Interviewer: Which part of the target does the binder cover?

Designer: The target is an amino acid kinase family protein from Gammaproteobacteria. The 64-residue minibinder covers a pocket lined with charged and polar groups, a helix on one side and a stretch of short helix and loop on the other. Every structure here is computed, and each effect on binding comes from calculation rather than experiment.

Interviewer: The target sequence is: MLIVKLGGSLYRTAELKSWLALLAEYAQHESVVIVPGGGPFADMVREAQALHDFDDQHAHHMALLAMAQYGLILHALQPSAITINTPAQAPTSGQLAIWLPDDQLLQAEELMQNWDITSDSLALWFAQQHAQSKLALIKCVPVTTGEMNVLSENGVIDQGFRALFQQHPVETYLVHYQQLNNFPKSGVVLG

The binder starts as: MTKEERAQRAFRAVRRRSGGRLPYGFDDDDFVARLEELSDADLDVARGLDAKDAFLFILAKRRQ

Predicted structure:
Amino acid sequence: MLIVKLGGSLYRTAELKSWLALLAEYAQHESVVIVPGGGPFADMVREAQALHDFDDQHAHHMALLAMAQYGLILHALQPSAITINTPAQAPTSGQLAIWLPDDQLLQAEELMQNWDITSDSLALWFAQQHAQSKLALIKCVPVTTGEMNVLSENGVIDQGFRALFQQHPVETYLVHYQQLNNFPKSGVVLG
Amino acid sequence: MTKEERAQRAFRAVRRRSGGRLPYGFDDDDFVARLEELSDADLDVARGLDAKDAFLFILAKRRQ
């Protein structure tokens, strides 16, 4: 099973549709789960929190809904994909799935105890629920190394992701959004 | 210095001003990408702000 995070920065790119087509083709040979970023909807969560000063628990819940809204755009663009709400619903046969997070995720204690959890970290957490899964993170920023300290310093990987990865490593590829050829092995191995 | 390198430098400055924490609901690389979209002059302004104010500044520039 391959878990693929399609970040919110892909929203405005021409490559978004190319990624959806590539992943639909890849899914014929190995099950794929797309984890959407927050897209433009996460911007509204941050703006709303800045204006109304509500707590991080509400902001976290709204961020999950933002990922689900972006996921519905992805499904509209690739309607052959199935939609799922939980890791347990992930396909075990060659299918493309899009994860639409919902309230069931709020019951996961490790996620509820860390308000710095991002969509990269949620993609990793999803992958950790499945034995022998692999993770690919599609990045709109330069990726020149797999070294965690450099990646974190440069904002390629957040601190929440780094901590979660150290507890339970998953075979992870960082793939630049313009590098569609030989996916995912063309990517930088996280290490 | 490339535009990417200037954006990553601005990201580090903004994160430091914010006690190492960015606004909720954002992946760090999405924030770096938004900083990269700014003009050089606007990037210099943003790098002097905390994460909340830098994000609001980015949104204001996108609306112009």
């Amino acid at each position: 099973m391959l878990i693929v995070k399609l970040g919110g920065s892909l929203y405005r790119t021409a490559e978004l549709k190319s990624w959806l087509a590539l992943l639909a083709e890849y899914a014929q040979h190995e099950s794929v789960v797309i984890v959407p970023g927050g897209g433009p909807f996460a911007d509204m969560v941050r703006e709303a929190q800045a204006l109304h000063d509500f707590d991080d628990q509400h902001a976290h819940h709204m961020a999950l809904l933002a990922m689900a809204q972006y996921g519905l755009i992805l499904h509209a663009l690739q309607p052959s994909a199935i939609t799922i709400n939980t890791p347990a619903q992930a396909p075990t046969s060659g299918q493309l799935a899009i994860w639409l997070p919902d309230d069931q995720l709020l019951q996961a204690e490790e996620l509820m105890q860390n308000w710095d959890i991002t969509s990269d970290s949620l993609a990793l957490w999803f992958a950790q629920q499945h034995a022998q899964s692999k993770l690919a993170l599609i990045k709109c920023v330069p990726v020149t190394t797999g070294e965690m300290n450099v990646l974190s310093e440069n904002g390629v990987i957040d601190q929440g992701f780094r901590a979660l990865f150290q507890q339970h490593p998953v075979e992870t590829y960082l793939v630049h959004y313009q590098q569609l050829n030989n996916f995912p092995k063309s990517g930088v191995v996280l290490g | 210095m490339t535009k990417e390198e200037r954006a990553q430098r601005a990201f580090r400055a903004v994160r430091r001003r914010s006690g190492g924490r960015l606004p909720y609901g954002f992946d760090d690389d999405d924030f770096v990408a938004r900083l990269e979209e700014l003009s050089d002059a606007d990037l210099d302004v943003a790098r002097g702000l905390d994460a909340k104010d830098a994000f609001l500044f980015i949104l204001a520039k996108r609306r112009q």

What happens with F to E at position 11, R to M at 21, F to V at 26 and R to K at 62 in the binder?

Designer: These replacements are predicted to diminish binding sharply. In helix 1, the binder's F11 rests on target N154 and G155, while in helix 4 its R62 pairs with target D43. Loop residues 21 and 26 only graze the target. Losing the aromatic ring at 11 may be costly, but the variant has no reliable pose to inspect.

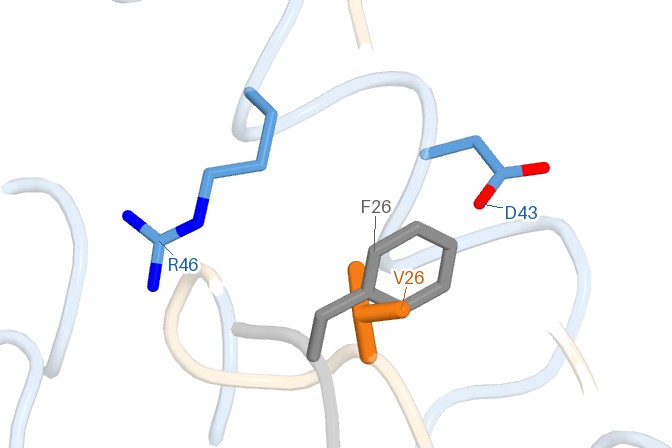
F to V at binder position 26 near target D43 and R46, with the old side chain gray, the new one orange and target residues blue. Here and below, any dashes link polar atoms that lie close in one sampled model; some don't hold up in repeat predictions, and the text doesn't count them.

Interviewer: And E to D at position 4 with P to I at 23?

Designer: Predicted binding is essentially unchanged. The shorter acid still reaches target P142. Isoleucine lies against target R46, which proline only brushed, without evident benefit. The starting sequence remains the working design.

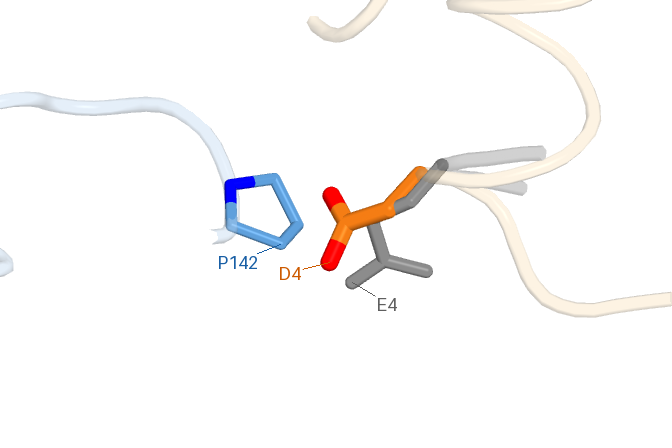
E to D at binder position 4, beside target P142.

Interviewer: What about E to D at position 4 with L to E at 59?

Designer: Again, predicted binding holds steady. Binder E59 touches target E47 as leucine did, but puts a negative charge near both E47 and D43. The binder's nearby arginines may offset the repulsion. Neither replacement is kept.

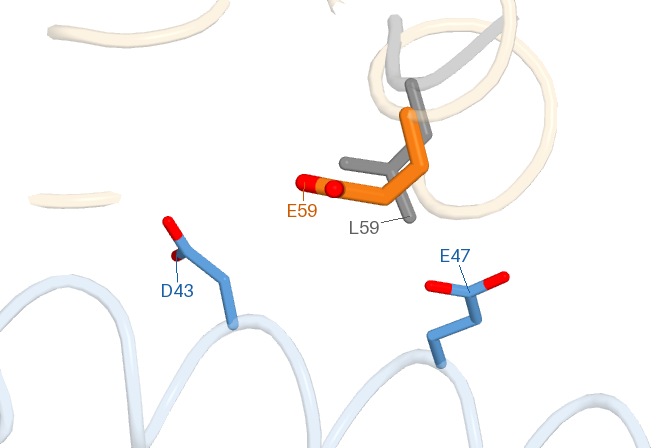
L to E at binder position 59, with target D43 and E47.

Interviewer: How do D to L at position 28 and V to H at 32 fare?

Designer: They are predicted to diminish binding. Both original residues, in helix 2, lie against target G155, with binder D28 also touching D158 and V32 touching V141. Larger side chains may crowd this close fit, though the variant's placement is uncertain.

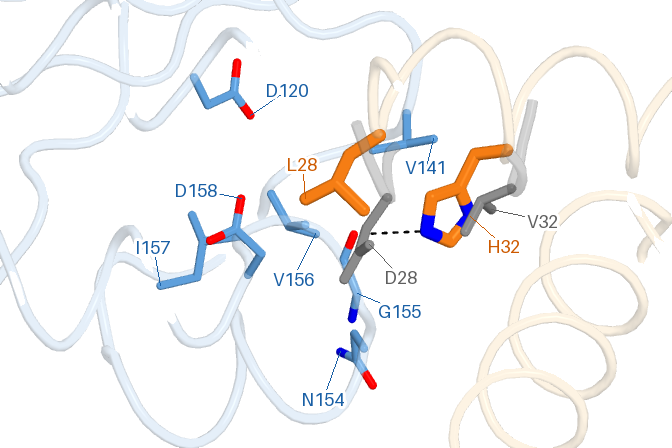
D to L at binder position 28 and V to H at 32, near target V141, G155 and D158.

Interviewer: What of E to Q at position 4 and F to M at 26?

Designer: The pair leaves predicted binding about level. Glutamine keeps the contact with target P142, suggesting charge matters little there. Methionine settles against target R46, while binder R15 loses its hydrogen bond to the backbone of target E153. The working design stays.

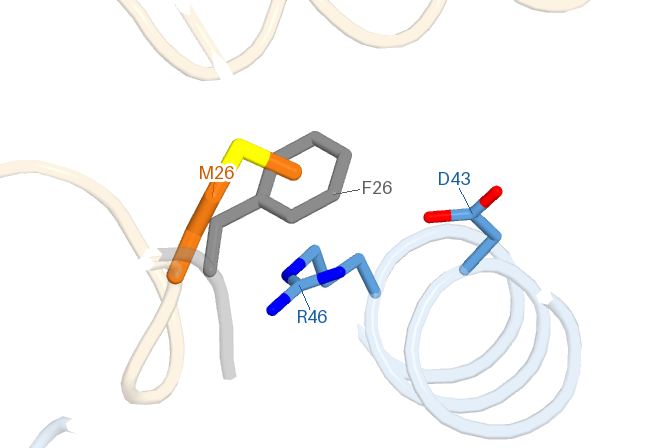
F to M at binder position 26, with target D43 and R46.

Interviewer: Suppose the loop takes R to N at position 21, Y to F at 24, G to N at 25 and D to E at 27?

Designer: No real shift in binding is predicted. The longer acid at 27 keeps the salt bridge to target K5, but trades hydrogen bonds with T118, S119 and D120 for the backbones of G8 and G38. Binder F24 leans on target R46 and Q49, losing the backbone hydrogen bond to R46, and the asparagines contribute little contact. The pocket seems to accept either acid. Nothing carries forward.

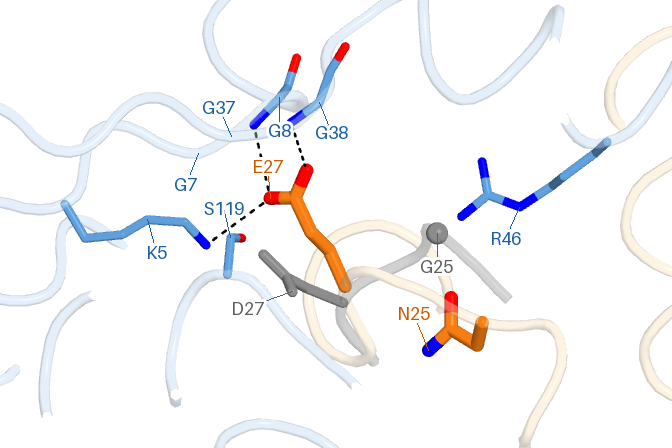
D to E at binder position 27 and G to N at 25, near target K5, G8, G38 and R46.

Interviewer: And R to H at position 21 with K to W at 52?

Designer: This variant is predicted to diminish binding, and it cannot be placed with confidence. Binder K52, in helix 4, normally rests on target A50. Tryptophan may be too bulky there, but the histidine could also contribute.

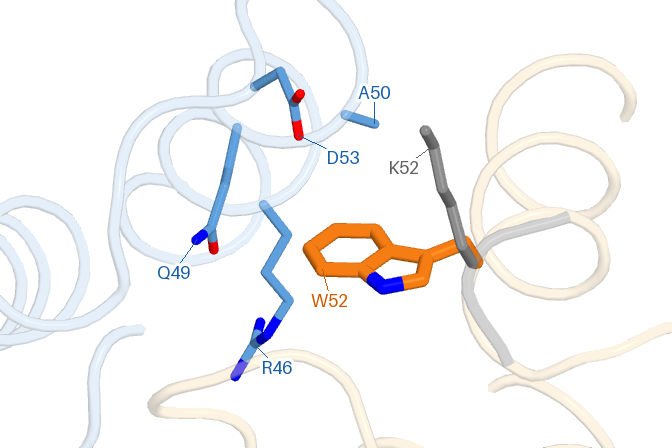
K to W at binder position 52, near target R46, Q49 and A50.

Interviewer: What follows from R to E at position 15, Y to L at 24, R to E at 34 and L to W at 59?

Designer: Together they are predicted to diminish binding. Binder R15 hydrogen-bonds to the backbones of target S152 and E153, and R34 pairs with target D43. Reversing those charges could set acid against acid in both places. Position 24 also loses its ring and 59 gains bulk, and without a dependable pose the cause stays open.

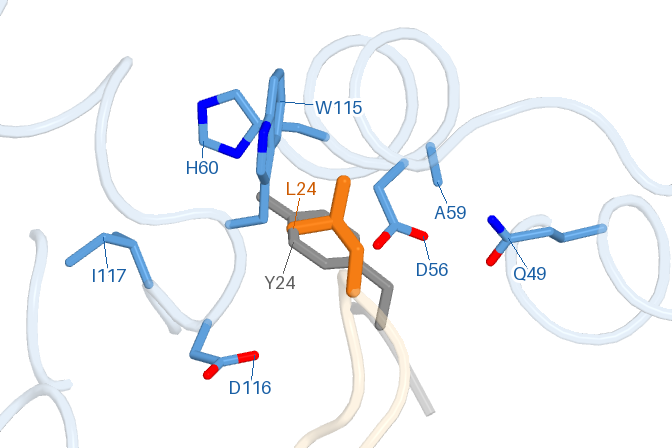
Y to L at binder position 24, overlaid on the earlier pose, near target D56, H60 and W115.

Interviewer: Consider F to Q at position 11, D to N at 27, L to F at 59 and R to Q at 63.

Designer: That set is predicted to diminish binding severely, and no trustworthy complex emerges. It removes the charges that pair binder D27 with target K5 and binder R63 with target E47, along with the ring at 11. Any of these losses could matter.

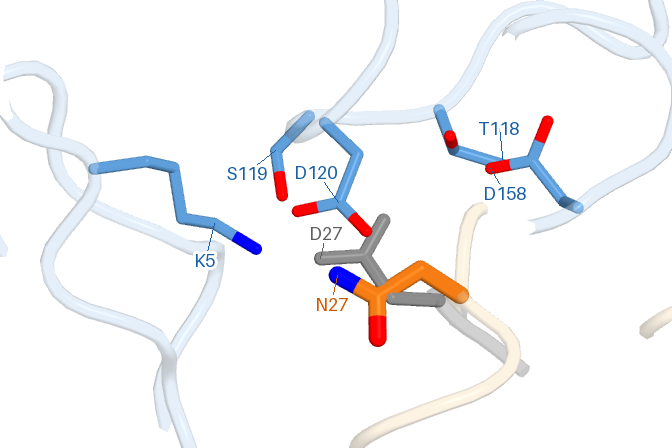
D to N at binder position 27, overlaid on the earlier pose, with target K5, S119 and D120.

Interviewer: How about Q to S at position 8, Y to M at 24, F to E at 26 and D to Y at 28?

Designer: The combination is predicted to diminish binding. Binder E26 gains a salt bridge to target R46, M24 lies against that arginine, and Y28 spreads over target V141, G155 and V156. However, the shortened residue 8 lets go of target N154, and binder V32 leaves G155. Bulk at 28 may disturb its neighbors, and evidently an added salt bridge guarantees nothing.

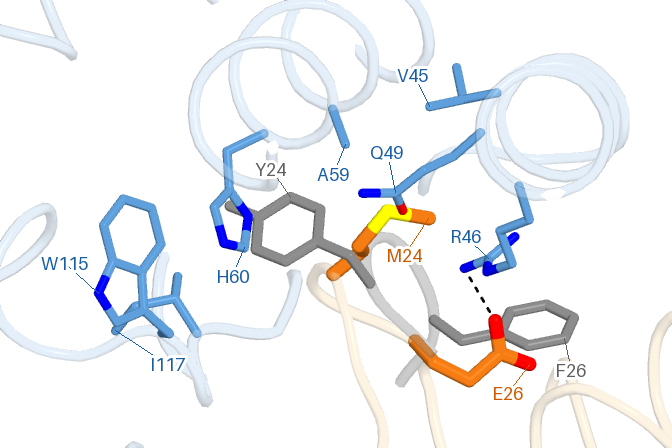
Y to M at binder position 24 and F to E at 26, near target R46, H60 and W115.

Interviewer: And F to H at position 11, K to F at 52, L to Q at 59 and R to D at 63?

Designer: These are predicted to diminish binding greatly. The binder's salt bridge from 63 to target E47 would become a meeting of like charges, and histidine offers target N154 and G155 a smaller, more polar ring. Both explanations are tentative, since the pose is unresolved.

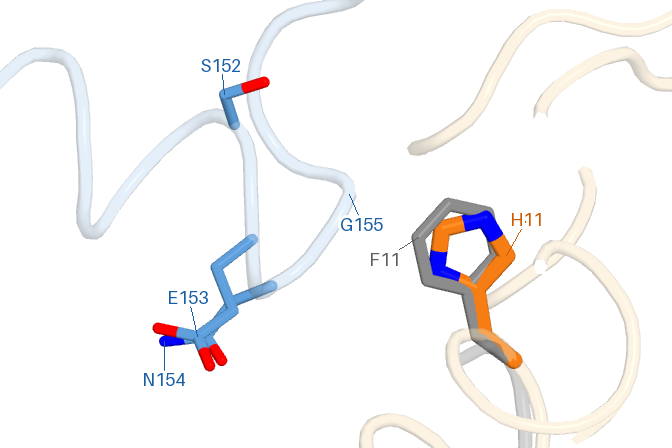
F to H at binder position 11, overlaid on the earlier pose, with target E153, N154 and G155.

Interviewer: What does F to W at position 11 do with R to P at 21?

Designer: It is predicted to diminish binding, with no convincing docked arrangement. Tryptophan may overfill the space by target N154 and G155, or proline may distort the binder's loop. The working design is still the starting sequence.

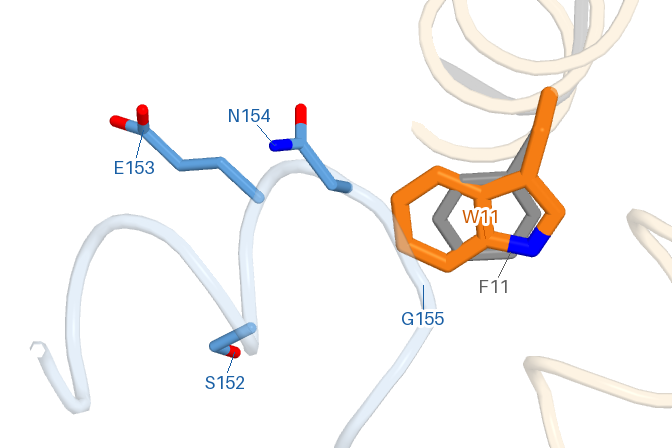
F to W at binder position 11, beside target N154 and G155.

Interviewer: What about R to K at position 15 and D to S at 28?

Designer: This pair is predicted to boost binding and becomes the working design. Binder K15 gives up arginine's contacts with target S152 and E153. Serine stays against target G155 while removing an acid from beside D158, which plausibly eases repulsion. Hydrogen bonds also appear from binder Q8 to the backbone of target N154, and from the binder's G25 backbone to target R46. Neither replacement can take sole credit.

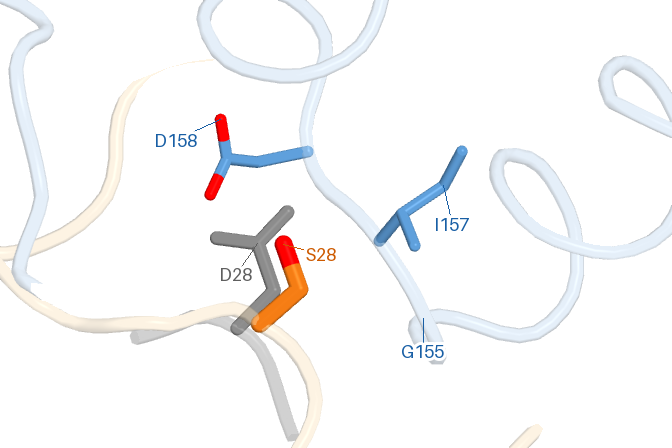
D to S at binder position 28, with target G155, I157 and D158.

Interviewer: And D to S at position 29 with R to Q at 34?

Designer: They are predicted to boost binding further, so both are kept. Binder S29 exchanges a salt bridge with target K139 for a hydrogen bond and retains its backbone link to G155. Binder Q34 gives up the salt bridge to target D43, and Q8 loses its new hydrogen bond. Yet the old D29 sat near target D120, and R34 near target R46, so relief from like charges may outweigh those losses.

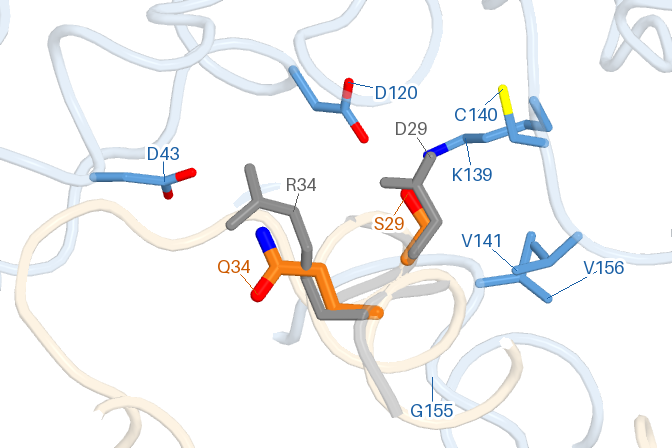
D to S at binder position 29 and R to Q at 34, near target D43, D120 and K139.

Interviewer: How do E to Y at position 4 and L to I at 59 compare?

Designer: Predicted binding hardly moves. Tyrosine reaches target V141 as well as P142. Isoleucine keeps touching target D43 but leaves E47, which binder F55 now contacts. These look like minor rearrangements, and neither replacement is adopted.

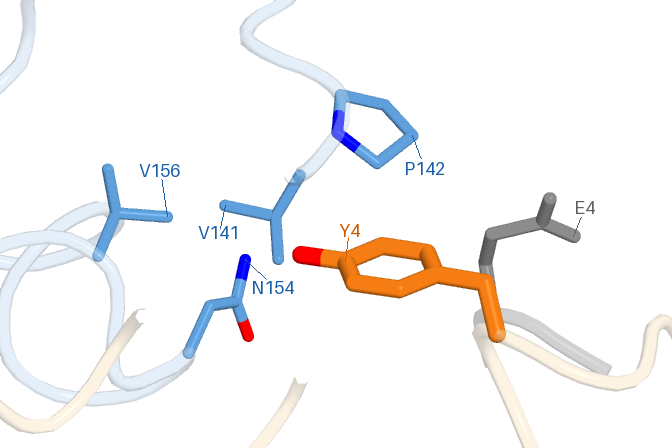
E to Y at binder position 4, with target V141 and P142.

Interviewer: What about F to Y at position 11, R to A at 16, Y to H at 24 and F to M at 26?

Designer: The group is predicted to boost binding and forms the new working design. Binder Y11 preserves the contact with target N154 and G155, and M26 that with R46. Position 16 stays clear of the target. Like tyrosine, H24 nestles against target D56, A59 and H60, but it hydrogen-bonds to the backbones of H60 and W115. The binder's G25 backbone also gains a bond to target D116. A better-anchored loop may explain the gain, though no replacement is isolated.

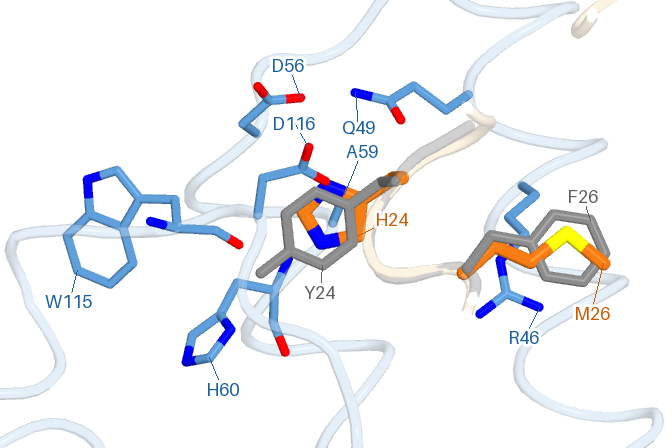
Y to H at binder position 24 and F to M at 26, near target R46, H60, W115 and D116.

Interviewer: And D to N at position 30 with L to E at 59?

Designer: That pair is predicted to diminish binding steeply. Asparagine keeps a hydrogen bond to target S9 but loses the one to its backbone, while binder E59 faces the target's acidic D43 and E47. The bonds from binder G25 to target D116 and from Q34 to D43 also disappear. Glutamate at 59 was tolerated earlier, which casts suspicion on position 30, but that design still had R34 to help balance the charge.

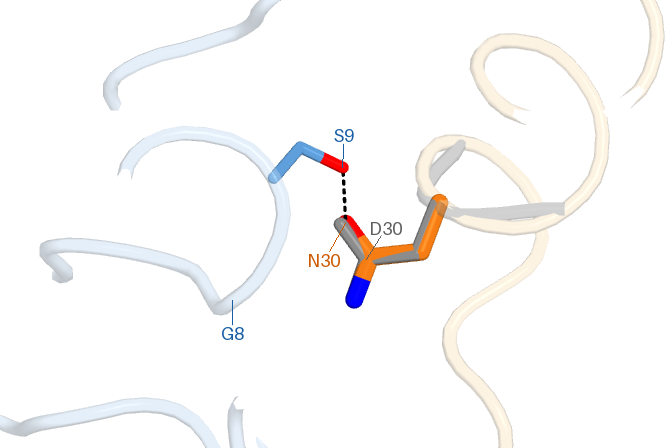
D to N at binder position 30, beside target G8 and S9.

Interviewer: Which design comes out best overall?

Designer: The one carrying Y11, K15, A16, H24, M26, S28, S29 and Q34. It is predicted to bind far better than the start, with a confidently modelled interface.

Its sequence is: MTKEERAQRAYRAVKARSGGRLPHGMDSSDFVAQLEELSDADLDVARGLDAKDAFLFILAKRRQ

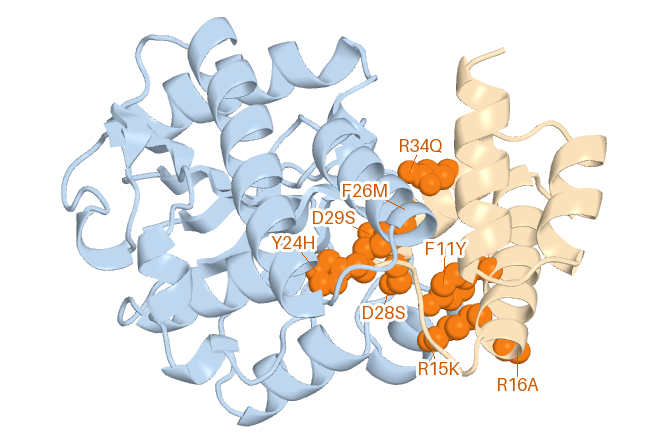
The final complex, with the target pale blue, the binder pale orange and side chains that differ from the start as orange spheres.

Interviewer: So what does this target want from a binder?

Designer: The predictions favor an acid at binder position 27 for target K5, and aspartate at 30 for target S9. Between them, small neutral serines suit positions 28 and 29, close to the target's acids. Phenylalanine or tyrosine at 11 and valine at 32 cover the region around target G155, while histidine at 24 ties the loop to target H60 and W115. Along the target's helix, the favored design has glutamine at 34, nonpolar residues at 55, 56 and 59, and arginines at 62 and 63 facing target D43 and E47.

Position 4 appears permissive. The things to avoid are bulk at 28 or 52, departures from a phenyl-type ring at 11, and extra acids facing the target's own. Because these lessons come from combined replacements, each remains an inference.